The target was a DUF2513 domain-containing protein from Alphaproteobacteria, possibly one domain of a longer chain. Its binding site combined a largely nonpolar stretch of helix with neighboring loops and several strands carrying polar and acidic side chains.

Target sequence: MTTPLIRDMDLIRELMLKIEGGERTFNVLSSDVAAAIGVPTEGAQTHEEAEKLRYHLDLLVKGGFIEVTDYLGGVTEVEAITWEGHDFLDSIRDPVVWAKTKDGIKSAGGFTFDLLKALAKGFIKKQVEERTGIAL

Starting 74-residue minibinder: SSKELIEKRTKGMAKYLAKKKLAEEYGVDEDDVEILDIEDLEIIKMKYGKEAKFNAVYKINGKIYIAEMEFYER

Predicted starting complex, target first:
Amino acid sequence: MTTPLIRDMDLIRELMLKIEGGERTFNVLSSDVAAAIGVPTEGAQTHEEAEKLRYHLDLLVKGGFIEVTDYLGGVTEVEAITWEGHDFLDSIRDPVVWAKTKDGIKSAGGFTFDLLKALAKGFIKKQVEERTGIAL
Amino acid sequence: SSKELIEKRTKGMAKYLAKKKLAEEYGVDEDDVEILDIEDLEIIKMKYGKEAKFNAVYKINGKIYIAEMEFYER
């Protein structure tokens, strides 16, 4: 049975935050295959989990947020965060804004990076106005 | 280092793929195929995946061979 290819908003955020925080090397190989090639991984990663991770890294690449090198043997190395990737990070970093943004995405009935950024910018603007008393 | 991990993973996967294919071609168990070396390994990035090309030096039934191998990974 093939795992559904469904976007996980929290995983997208978590990956970008990890990359910003210095994580550059991602293992997209299941633990059983890693062991079979003689280079086992720490922890357990099922085929489904590896596939989900691979899919989300690819979404970030195709979305224009990161640049990567894919190596044989299930290693993806992040080479850069793009300008759009940094803008996206600014939109998703605050957990209160993120929670509101997720709720807005559910209400809109769909997900695009453009919609996410627009909602987050609106909630950030409102938050700044509340804290400073300055109308933006 | 990440460079060392990448080299180990790349070579490990190349050996794994070569062992499986050679066992199938020769009609033997994978345990009967010994990969002695992987030479001239080249990864070619393609639009929808990547291609690995290399020479495998291997041993089957006490005899040593070399073969050019090519694999595509999405």

Nothing here was measured, and all the structures and outcomes came from computational prediction.

The binder began with its first helix lying across the site, from target E77 and V75, past the L72–G73 loop, to I37 and A36. Its strands added contacts at target D70 and L72. Each candidate was made from the template, meaning the best design up to that point, and compared with it. Edits always refer to binder residues.

Candidate 1 combined K8F and R9Q. K8 had rested against target V39, while R9 had hydrogen bonded to target N27 and the backbones of V39 and G73, also touching V75. The pair was favored by the calculation and became the template. F8 covered target V39 and P40, a nonpolar surface suited to an aromatic ring. Q9 kept the bonds to N27 and G73 and lay against target L29. Binder L5 and L17 also reached target V75 and L72, respectively. Either edit could have supplied the gain.

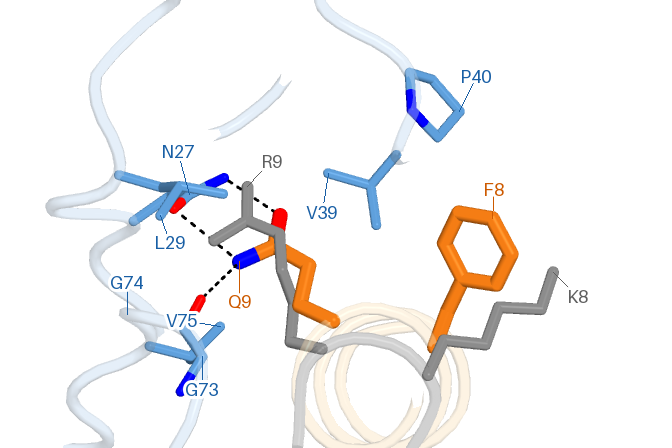
K8F and R9Q near target N27, L29, V39, P40 and G73, with old side chains in gray, new ones in orange and target residues in blue. Only one of the repeated predictions is pictured each time, with dashes for its possible hydrogen bonds; only those that persist from model to model count as bonds in the text.

Candidate 2 carried Q9R and T10S. Q9 had bridged target N27 and G73 while touching L29, and T10 had sat against target L72, hydrogen bonding to its backbone. This combination was predicted to bind more weakly and was dropped. S10 made the same contacts as threonine. R9 kept the bonds to N27 and G73 but lay on V39 and V75 instead of L29, and binder F8 lost target P40. The longer arginine may have fitted less well, though this pair alone could not show that.

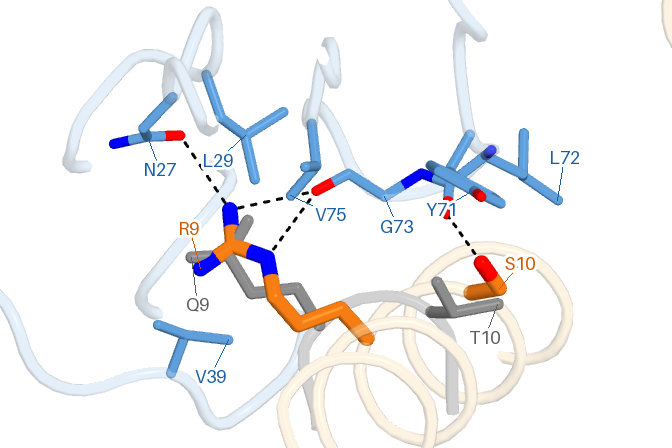
Q9R and T10S with target N27, L29, V39, L72, G73 and V75.

Candidate 3 was A14P, at a helical alanine that only grazed target L72. It came out far behind in the prediction, with no reliable bound arrangement. Proline lacks the backbone NH that a helix needs, so it probably distorted the binder's main contact element.

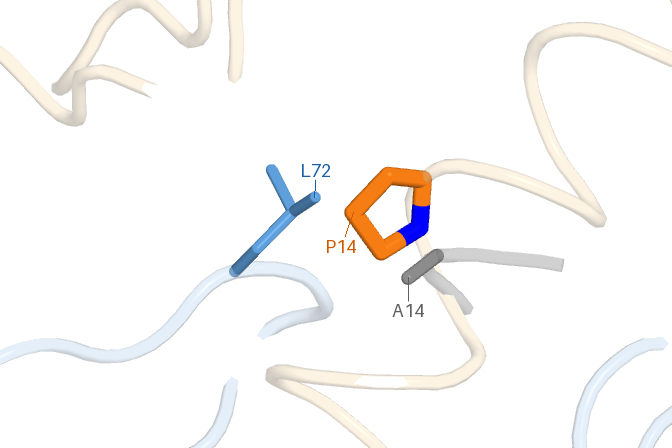
A14P beside target L72.

Candidate 4 tested T10S alone, again replacing the threonine that touched target L72 and bonded to its backbone. It was a better predicted binder, and S10 was carried forward. The contacts were unchanged and offered no explanation, although losing a methyl group may have eased the fit against the loop. The result also pointed to Q9R as the liability in candidate 2.

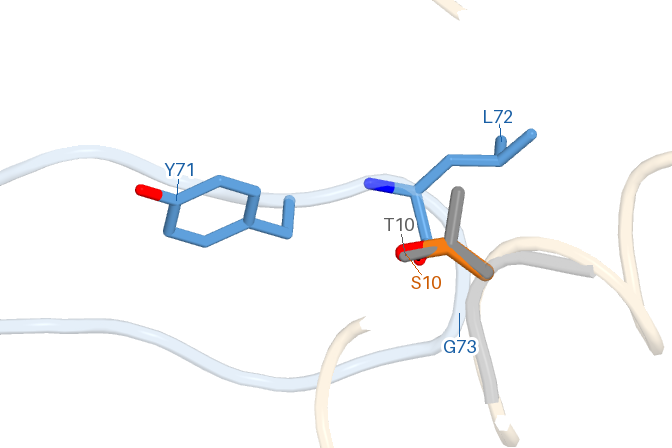
T10S next to target Y71, L72 and G73.

Candidate 5 introduced G12Y, where the glycine had only brushed target I37 and V39. The prediction was essentially unchanged, so the template stayed as it was. Y12 spread over target I37, G38 and V39, and binder S10 gained a backbone-to-backbone hydrogen bond with target L72. Covering more surface was evidently not enough in itself.

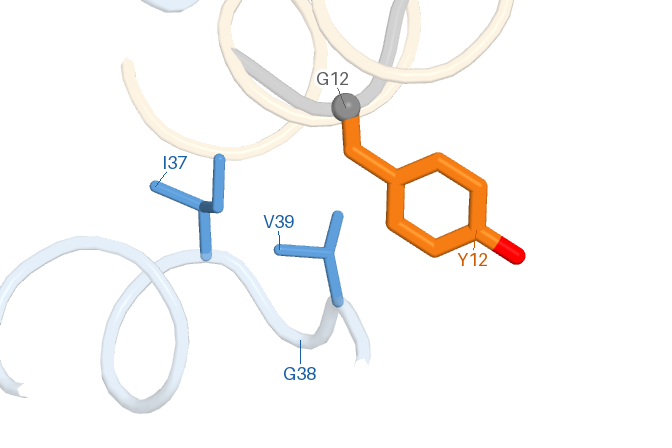
G12Y with target I37, G38 and V39.

Candidate 6 paired G12Y with K50S. G12 had been at the fringe of target I37 and V39, and K50, on the binder's third strand, had leaned on target D70. This one came out ahead in the prediction, and both edits entered the template. Y12 covered the same patch as before, S50 hydrogen bonded to the backbone of D70, and binder Y48 reached target V61 and K62. Since G12Y alone had been neutral, K50S appeared to make the difference, possibly with help from the tyrosine. A short hydroxyl side chain may have let the strand settle closer to the target.

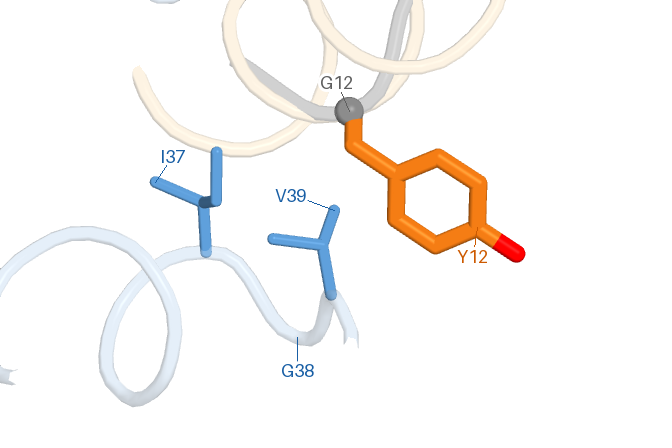
G12Y, shown against target I37, G38 and V39.

Candidate 7 made the edits S2N and M13L. S2 had touched target T25, and M13 had lain among target I37, L72 and G73. The calculation strongly disfavored the pair. N2 gained a backbone hydrogen bond to T25 and L13 kept methionine's neighbors, but binder F8 lost target V39 and binder S10 loosened from target L72. Branched leucine might have fitted this space less well than flexible methionine, but the two edits could not be separated here.

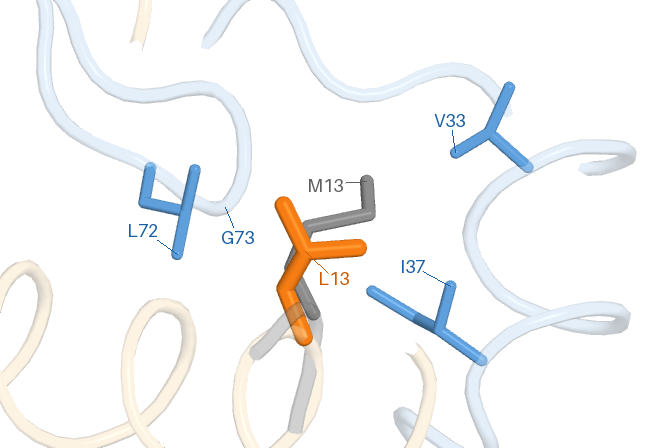
M13L among target V33, I37, L72 and G73.

Candidate 8 joined I6F to Y12K. I6 had contacted target Y71, V75 and E77, and Y12 had covered target I37 through V39. Predicted binding was much weaker. F6 retained only Y71, K12 lost G38, and binder Q9 no longer lay against target G73. A rigid ring at 6 and a charged chain at 12 could each have disturbed how the helix sat.

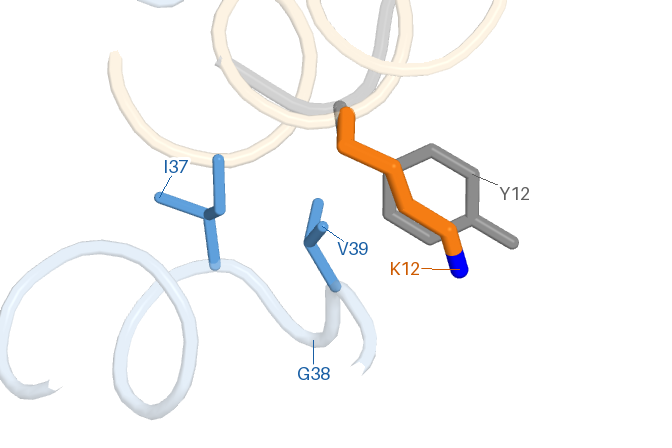
Y12K near target I37, G38 and V39.

Candidate 9 was R74N, at the binder's C-terminus, where the arginine had no consistent contact with the target. The edit was computed to be favorable and was kept. N74 itself scarcely reached target D70, but elsewhere binder S2 hydrogen bonded to target E77, binder K45 formed a salt bridge with target E79, and binder S50 met target Y71. Some contacts disappeared, including binder K45's bond to the target V68 backbone. The benefit seemed indirect, perhaps a small shift in docking, and the contacts at 74 did not explain it.

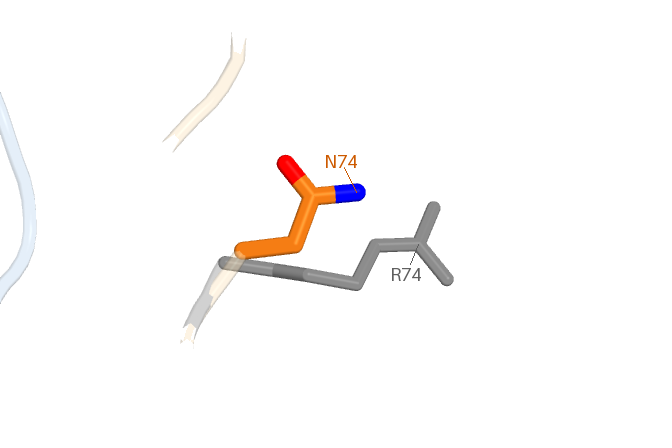
R74N, with the old binder laid onto the new pose and no target residue close enough to draw.

Candidate 10 was Q9D, replacing the glutamine that bonded to target N27 and the G73 backbone and touched L29. It was a far poorer predicted binder, and the model could not place it with confidence. Aspartate is shorter and cannot donate a side-chain hydrogen bond, so it probably failed to bridge those partners while putting a charge in a sheltered spot.

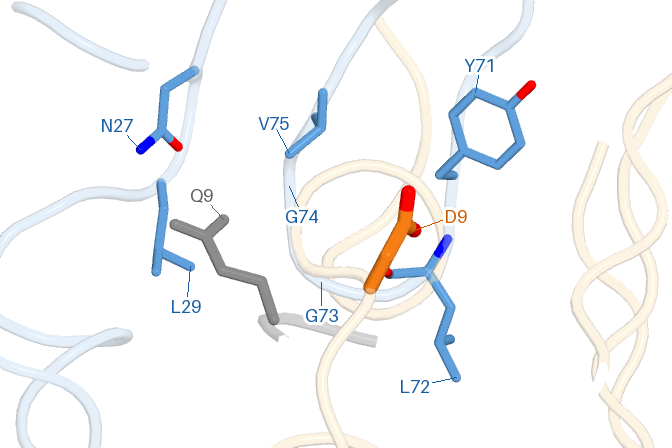
Q9D laid onto the earlier design's pose, near target N27, L29, G73 and V75.

Candidate 11 contained I6M and Y12E. I6 had been seated on target Y71 and V75, and Y12 on target I37, G38 and V39. The pair fell far behind in the prediction. M6 kept both neighbors, whereas E12 held only V39, and the binder's links to target E77 and E79 vanished. A carboxylate would be a poor match for that nonpolar patch, though methionine may have contributed to the loss.

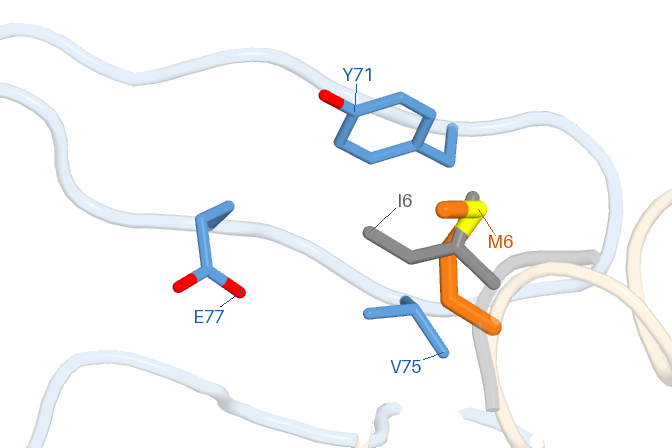
I6M with target Y71, V75 and E77.

Candidate 12 combined Q9M and S50W. Both old residues had made hydrogen bonds, Q9 to target N27 and G73, and S50 to the target D70 backbone beside Y71. The result was computed to be highly unfavorable. M9 touched target L29, V39, G73 and V75, and W50 lay on target L72, but neither kept those bonds. Nonpolar contact apparently did not make up for the lost polar pairing, although the share due to each edit was unknown.

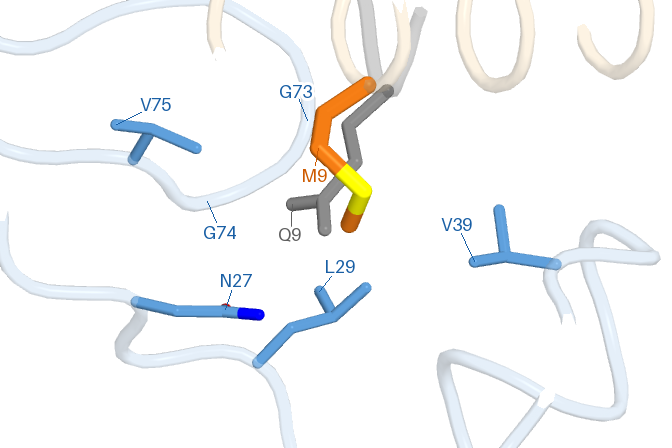
Q9M among target N27, L29, V39, G73 and V75.

Candidate 13 tried Y16Q, where the tyrosine had rested on target A36 and I37. It was predicted to bind much more weakly. Q16 found no lasting partner, and binder F8 and Y12 lost target P40 and G38, respectively. The ring had probably helped hold this part of the helix against the target.

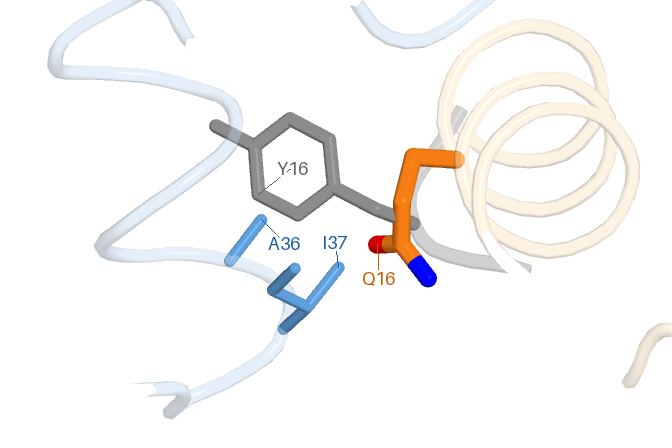
Y16Q beside target A36 and I37.

Candidate 14 put Y16W at that same contact with target A36 and I37. The calculation disfavored it, though less severely than glutamine. W16 kept I37 but lost A36, suggesting that the shape of the ring mattered and that a larger aromatic was no substitute.

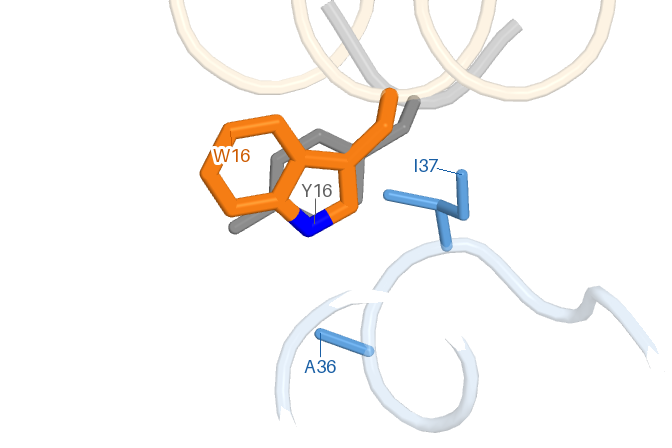
Y16W near target A36 and I37.

Candidate 15 brought together S10H and M13Q. S10 had bonded to the target L72 backbone, and M13 had nestled against target I37, L72 and G73. This candidate came out far behind, with no dependable predicted complex. Histidine may have crowded the loop, and glutamine would have put a polar group between nonpolar side chains. Either could have been responsible.

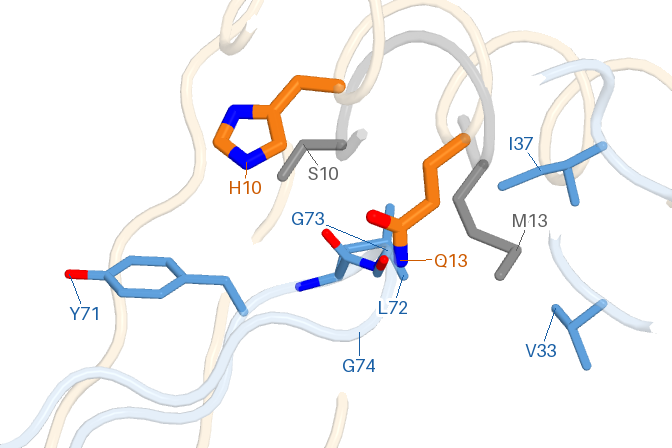
S10H and M13Q laid onto the earlier design's pose, with target V33, I37, Y71, L72 and G73.

Candidate 16 carried Y12G and S50P, replacing the tyrosine over target I37 through V39 and the serine that touched target Y71 and bonded to the D70 backbone. It was strongly disfavored by the calculation. G12 was left skimming I37 and V39, P50 made no stable contact, and the salt bridge from binder K45 to target E79 was lost. Glycine at 12 had been tolerated earlier, so proline in the strand was the likelier cause, though it was never tested alone.

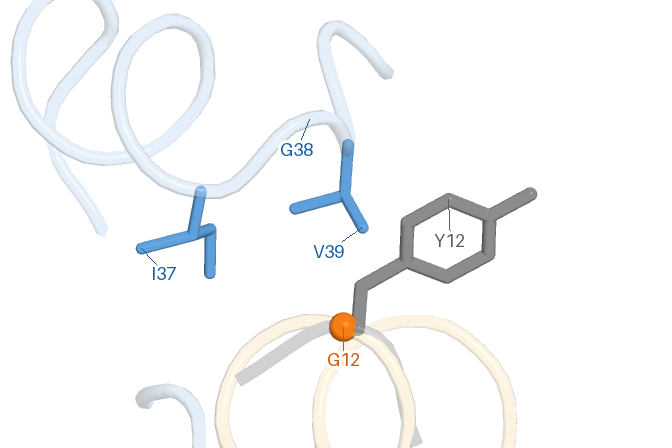
Y12G with target I37, G38 and V39.

Candidate 17 was S2N by itself, at the serine that touched target T25 and hydrogen bonded to target E77. It was a poorer predicted binder. N2 bonded to T25 instead of E77, and the K45 salt bridge to target E79 again disappeared. Serine's small hydroxyl seemed to position the helix tip better. S2N could thus have explained part of candidate 7's larger decline, although the templates differed.

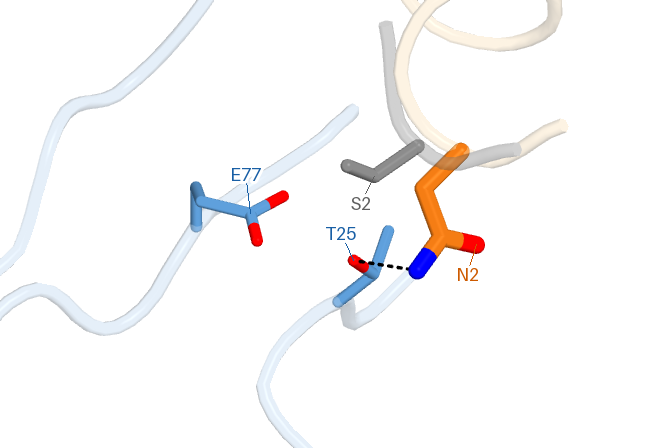
S2N near target T25 and E77.

Candidate 18 was Y16D, another replacement of the ring on target A36 and I37. The edit was computed to be unfavorable. D16 touched only I37, so, like the other replacements at 16, it gave up A36. The contacts did not make clear why charged aspartate cost less than glutamine.

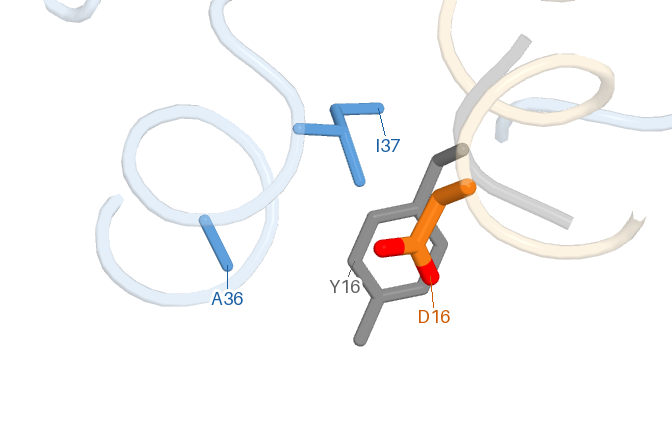
Y16D next to target A36 and I37.

Candidate 19 introduced M13N, where methionine had filled the space among target I37, L72 and G73. Binding was predicted to be weaker. N13 kept those neighbors and added a hydrogen bond to the G73 backbone, but binder F8 lost target V39 and binder Y12 lost target I37. The new bond probably could not compensate for losing a long nonpolar side chain.

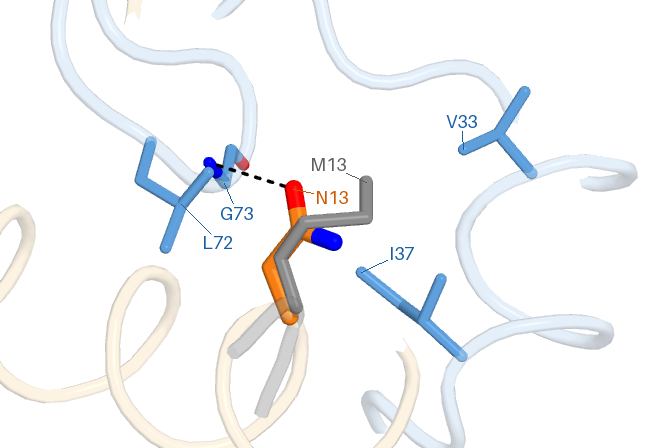
M13N among target V33, I37, L72 and G73.

The best design overall was candidate 9, carrying K8F, R9Q, T10S, G12Y, K50S and R74N. It came out far ahead of the starting design in the prediction, and its interface was modelled with confidence.

Final sequence: SSKELIEFQSKYMAKYLAKKKLAEEYGVDEDDVEILDIEDLEIIKMKYGSEAKFNAVYKINGKIYIAEMEFYEN

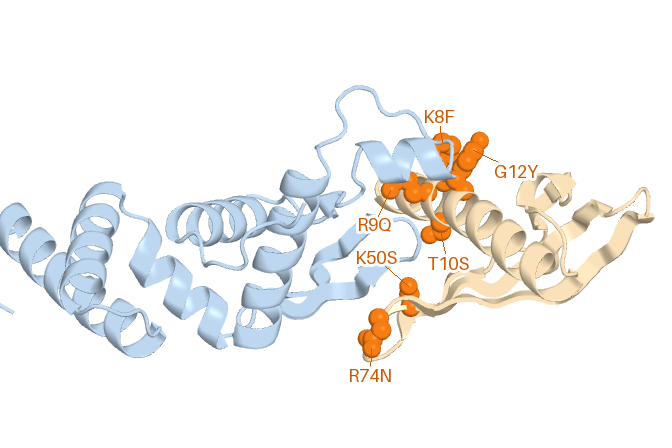
The whole final complex, with the target in pale blue, the binder in pale orange and side chains that differ from the start as orange spheres.

For this target, the predictions favored an unbroken helix with a polar center and nonpolar flanks. At the center, binder position 9 did best as glutamine, bridging target N27 and the G73 backbone, and position 10 as a small serine against target L72. Beside them, the calculation preferred flexible, nonpolar methionine at 13, between target I37 and L72, and tyrosine at 16, on target A36 and I37. Isoleucine at 6, on target Y71 and V75, and aromatics at 8 and 12, over target I37 through P40, completed that face, though none was shown to help on its own.

Around the edges, the predictions favored serine at binder position 2 for target E77, serine at 50 for the target D70 backbone, and asparagine over arginine at 74, with binder K45 paired to target E79. They argued against proline in the helix, charge at 9, a polar residue at 13 and each tested replacement of Y16. Paired edits also cast doubt on charge at 12, bulk at 10 or 50, and proline at 50. An extra hydrogen bond or a larger side chain did not reliably improve predicted binding, especially when neighboring contacts loosened.